The target was 5'-methylthioadenosine/S-adenosylhomocysteine nucleosidase from Yersinia pseudotuberculosis serotype O:3.

Target sequence: MKVGIIGAMEEEVTLLRDRIENRQTLARAGCEIYTGQLNGIDVALLKSGIGKVAAAMGTTLLLEHCQPDLVINTGSAGGLASSLKVGDIVVSNEVRYHDADVTAFGYEPGQMAGCPAAFVADEDLIALAENCIQQLKLNAVRGLICSGDAFINGAEPLARIRAAFPTVAAVEMEAAAIGHVCYLFNTPFVVVRAISDVADQASHLSFEEFLVVAAKQSTLMIEAMLTTLAQRG

Starting minibinder: SLELNPELMEVLQDFLDDYRKDSKLAEGDPEALDEMNRIFRKFGKVENKAVLSDDDDEVEDYIEELGDIREEFQDYAREWKKRAGQ

All structures and binding outcomes here were computed, and none was measured experimentally.

## Variant 1: S23A and F40Q

In the starting binder, Ser23 on helix 1 hydrogen-bonded to target Gln201, while Phe40 on helix 2 lay against target Leu205, Ser206, Glu209 and Phe210. With S23A and F40Q, predicted binding suffered.

The binder shifted, the hydrogen bond disappeared, and Gln40 only grazed target Leu205. Losing either the polar link or the hydrophobic cover could have been responsible.

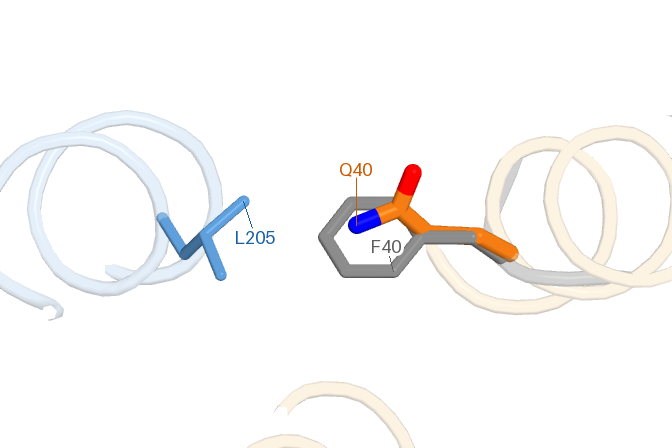
F40Q near target Leu205, with the old binder overlaid on the new pose, the old side chain gray, the new orange and the target blue. Only one of the repeated predictions is pictured each time, with dashes for its possible hydrogen bonds; some don't hold up in repeat predictions, and the text doesn't count them.

## Variant 2: S23A and G44A

S23A was next paired with G44A, at a helix 2 glycine that skimmed target Glu209 and Phe210. Of the starting design and this variant, the better predicted binder was the starting design.

Ala44 settled against both target residues, but Ala23 made no lasting contact. The missing bond to target Gln201, common to both variants, was a plausible cause.

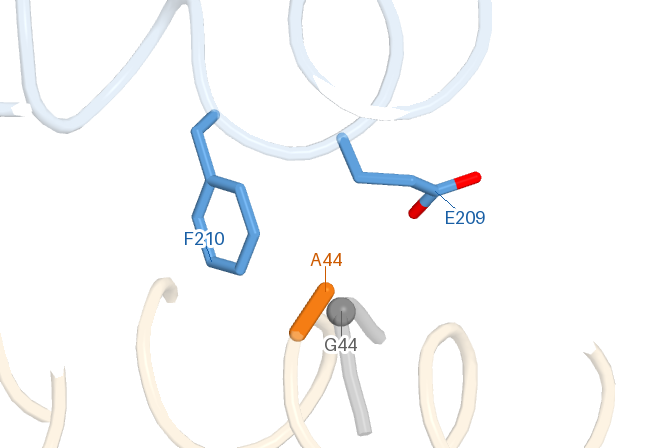
G44A beside target Glu209 and Phe210.

## Variant 3: L2V and L12F

These substitutions altered helix 1, where Leu2 touched target Arg19, Thr219, Leu220 and Glu223, and Leu12 touched target Phe210 and Val213. The computed verdict was greatly reduced binding.

The binder could not be placed reliably, so contacts offered no explanation.

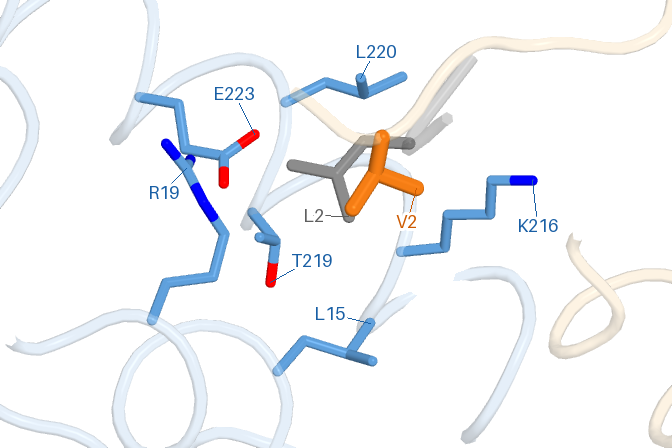
L2V with nearby target residues, including Arg19, Thr219, Leu220 and Glu223.

## Variant 4: L4Y and F40W

Larger aromatics replaced binder Leu4, which rested on target Lys216 and Gln217, and binder Phe40, over the target's Leu205 and Phe210 patch. Predicted binding suffered badly.

Tyr4 met target Leu138, Gln217 and Leu220, and Trp40 kept its predecessor's partners, but binder Phe43 lost target Phe210. The added bulk may have disturbed neighboring packing, though neither substitution was tested alone.

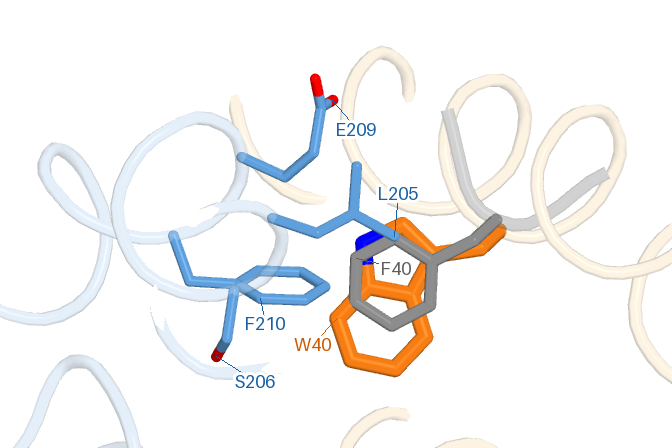
F40W against target Leu205, Ser206, Glu209 and Phe210.

## Variant 5: D18E

D18E lengthened an acidic helix 1 side chain that had no persistent target contact. Between this variant and the starting design, the predictions favored neither.

Glu18 also stayed clear of the target, which probably explained why a change that preserved charge mattered so little.

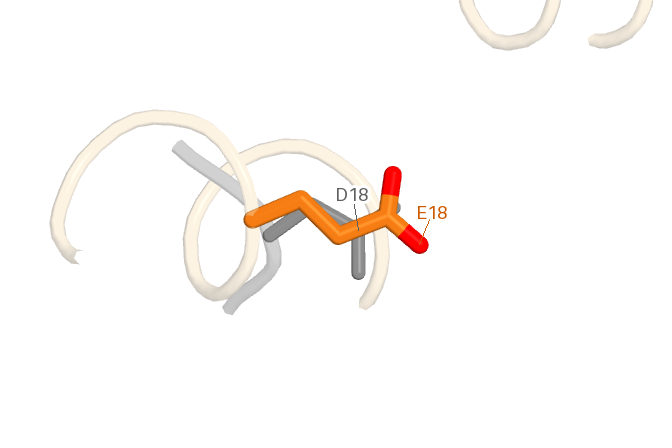
D18E, with no target residue close enough to draw.

## Variant 6: L4Q and L16W

On helix 1, Leu4 had contacted target Lys216 and Gln217, and Leu16 target Val86 and Phe210. The verdict on L4Q with L16W was much weaker predicted binding.

No dependable model of the complex emerged. Tryptophan might have crowded the site, but that remained conjecture.

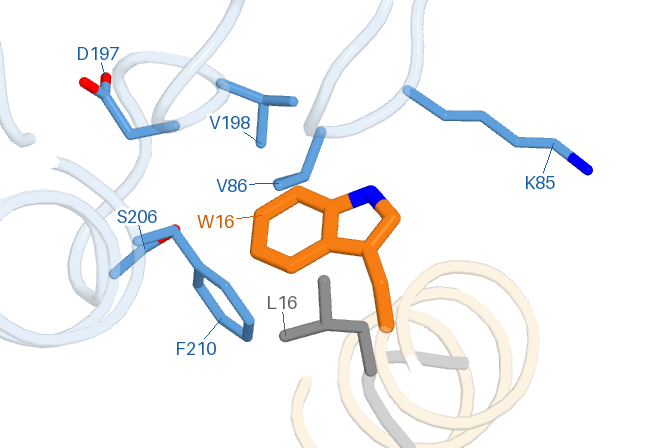
L16W among target residues including Lys85, Val86, Val198 and Phe210.

## Variant 7: E47L

E47L replaced a helix 2 glutamate that leaned on target Phe210. Predicted binding improved, and this became the best design so far.

Leu47 retained that contact and reached target Val213, which binder Leu12 relinquished. Leucine likely suited these nonpolar neighbors because it avoided the cost of drawing a charged group out of water.

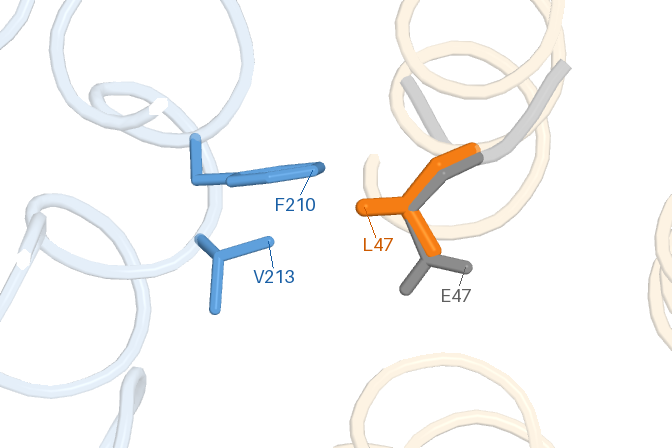
E47L beside target Phe210 and Val213.

## Variant 8: K24R

With E47L carried forward, K24R changed a helix 1 lysine that brushed target Gln201. Of this variant and the best design so far, neither was the clearly better predicted binder.

Arg24 made only glancing contact with target Asp200, apparently too peripheral to matter. Lys24 stayed.

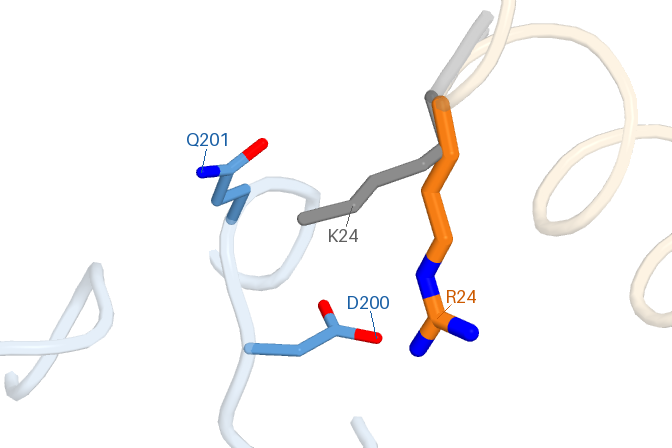
K24R near target Asp200 and Gln201.

## Variant 9: P6I and F40L

Binder Pro6, early in helix 1, had no stable target partner, whereas Phe40 covered target Leu205, Ser206, Glu209 and Phe210. The computed verdict on P6I with F40L was improved binding, and both were kept.

Ile6 reached target Lys137, while Leu40 held only target Phe210. Binder Leu2 moved to target Leu136, and binder Asn5 and Met9 engaged target Gln217. Replacing the rigid proline may have let helix 1 settle differently, although the credit could not be divided.

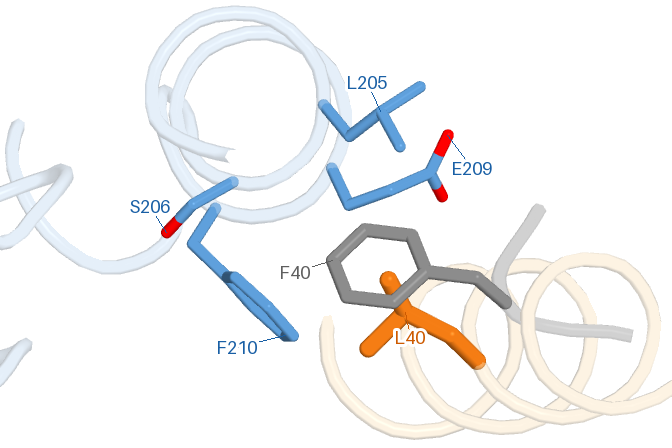
F40L with target Leu205, Ser206, Glu209 and Phe210.

## Variant 10: N5L and L52S

Binder Asn5 now hydrogen-bonded to target Gln217, and Leu52 on helix 2 touched target Leu15 and Val212. With N5L and L52S, modelled binding suffered heavily.

Leu5 met target Lys216 and Leu220 without the hydrogen bond, Ser52 scarcely reached target Val212, and binder Ile6 lost target Lys137. Either the lost bond or the lost nonpolar packing could have mattered.

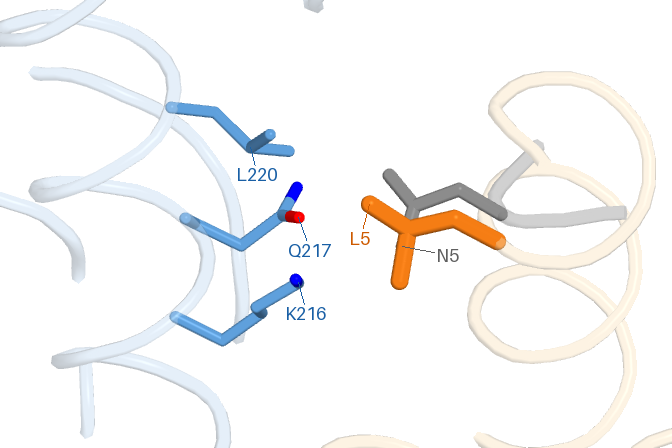
N5L near target Lys216, Gln217 and Leu220.

## Variant 11: L12F and L52D

Binder Leu12 sat against target Val86 and Phe210, and binder Leu52 against target Leu15 and Val212. Of this variant and the best design so far, the latter was by far the better predicted binder.

Phe12 added target Val213, but Asp52 disengaged, and binder Leu16 and Leu40 lost target Val86 and Phe210, respectively. The ring may have displaced its neighbors, and aspartate probably suited the nonpolar patch poorly.

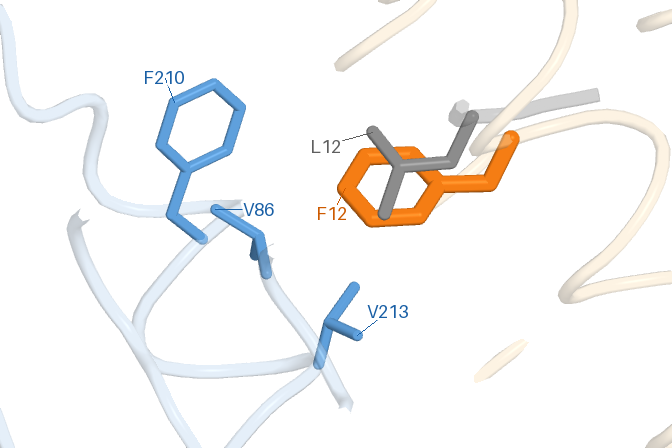
L12F among target Val86, Phe210 and Val213.

## Variant 12: N5H and M9I

On helix 1, Asn5 bonded to target Gln217, and Met9 lay against target Val213 and Gln217. The verdict on N5H with M9I was improved predicted binding, and both were carried forward.

His5 kept the hydrogen bond while resting against target Lys216, Gln217 and Leu220. Ile9 touched only target Gln217, and binder Leu40 gained target Leu205. Histidine's combination of bonding and packing may have helped, but so might isoleucine's shape.

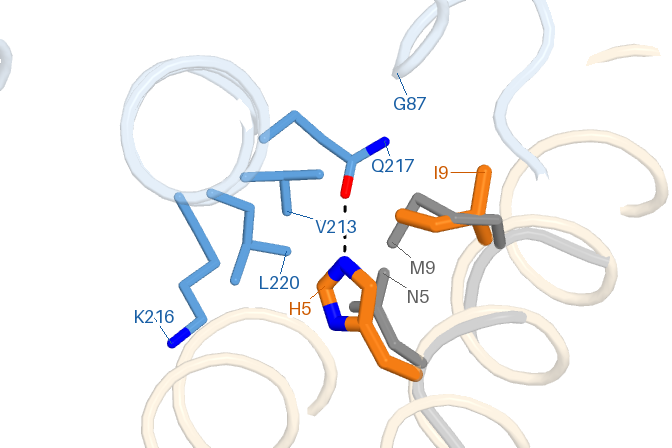
N5H and M9I with target residues including Val213, Lys216, Gln217 and Leu220.

## Variant 13: H5N and I6P

These reversions removed binder His5, which touched target Lys216, Gln217 and Leu220, and Ile6, which touched target Lys137. Of the two designs, the better predicted binder was the best design so far.

Neither restored residue held a steady contact, and binder Ile9 lost target Gln217. Since Asn5 had formed its hydrogen bond when next to Ile6, proline seemed the likelier disruption.

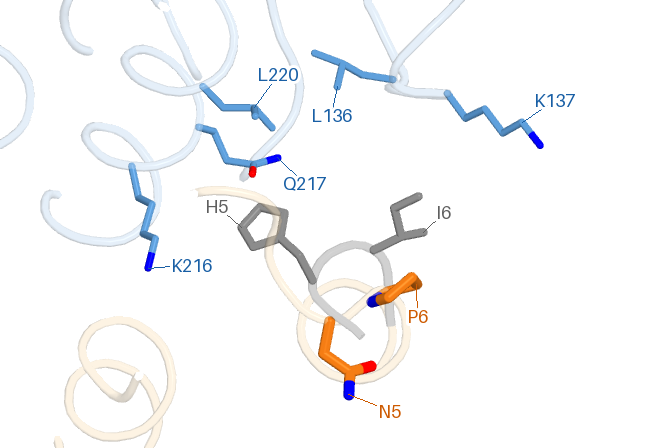
H5N and I6P near target Leu136, Lys137, Lys216, Gln217 and Leu220.

## Variant 14: H5N and G44A

H5N again removed the ring beside target Lys216, Gln217 and Leu220, while G44A added a methyl group where glycine skimmed target Glu209 and Phe210. The computed verdict was essentially unchanged binding, and neither was adopted.

Asn5 bonded to target Gln217, and Ala44 contacted both its target neighbors. Histidine's extra packing therefore looked dispensable, unless alanine compensated for it.

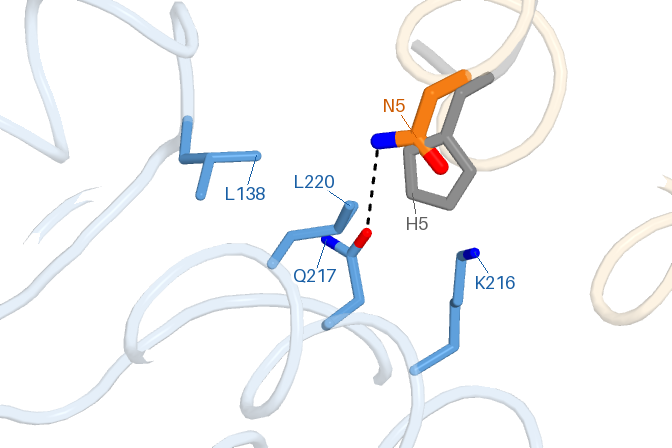
H5N near target Leu138, Lys216, Gln217 and Leu220.

## Variant 15: Q13A and G44F

Binder Gln13 touched target Lys85 and hydrogen-bonded to the target's Asp88 and Val86 backbone. Binder Gly44 lay just within reach of target Glu209 and Phe210. With Q13A and G44F, predicted binding suffered severely.

Ala13 lost both hydrogen bonds. Phe44 pressed against target Glu209 and Phe210, while binder Leu12 and Leu16 lost the latter. Missing polar links, crowding or both could have explained the decline.

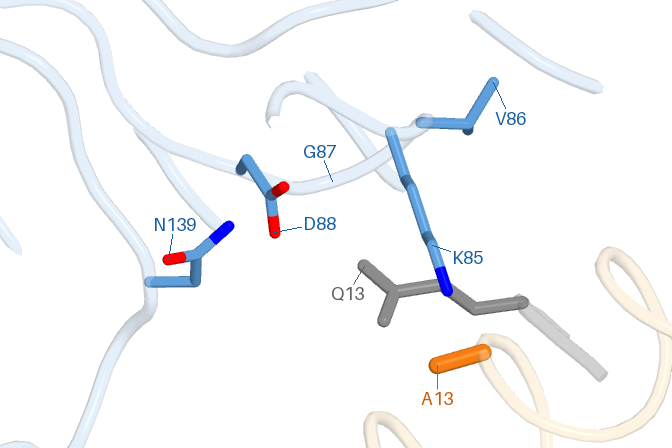
Q13A with target residues including Lys85, Val86 and Asp88.

## The resulting design

The overall best was variant 12, carrying N5H, P6I, M9I, F40L and E47L. It was predicted to bind far better than the start, with a confidently modelled interface.

Final sequence: SLELHIELIEVLQDFLDDYRKDSKLAEGDPEALDEMNRILRKFGKVLNKAVLSDDDDEVEDYIEELGDIREEFQDYAREWKKRAGQ

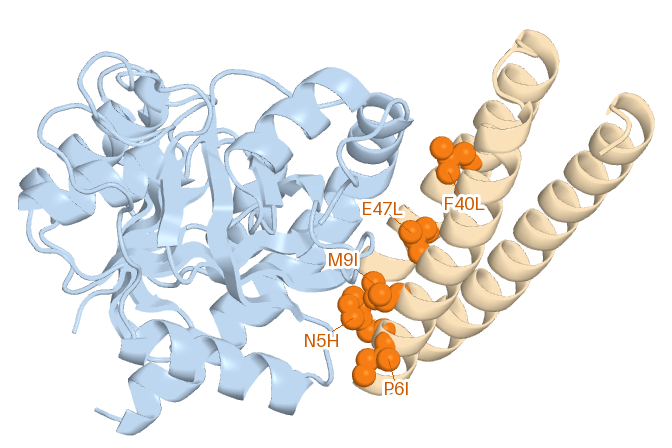
The final complex, with the target pale blue, the binder pale orange and side chains that differ from the start as orange spheres.

The predictions favored medium-sized hydrophobic side chains around target Phe210, supplied by binder Leu12, Leu16, Leu40 and Leu47, with Leu52 covering target Leu15 and Val212. Only E47L showed its benefit in isolation. Along helix 1, they favored Ile6 against target Lys137, Ile9 and a hydrogen-bonding residue at position 5 facing target Gln217, and Gln13 bonding to target Val86 and Asp88.

They disfavored variants with bulkier aromatics at binder positions 12, 16, 40 or 44, polar replacements at 40 or 52, proline at 6, replacements for Leu2 or Leu4, or side chains unable to hydrogen-bond at 5, 13 or 23. Each of these cautions came from paired substitutions and so remained an inference.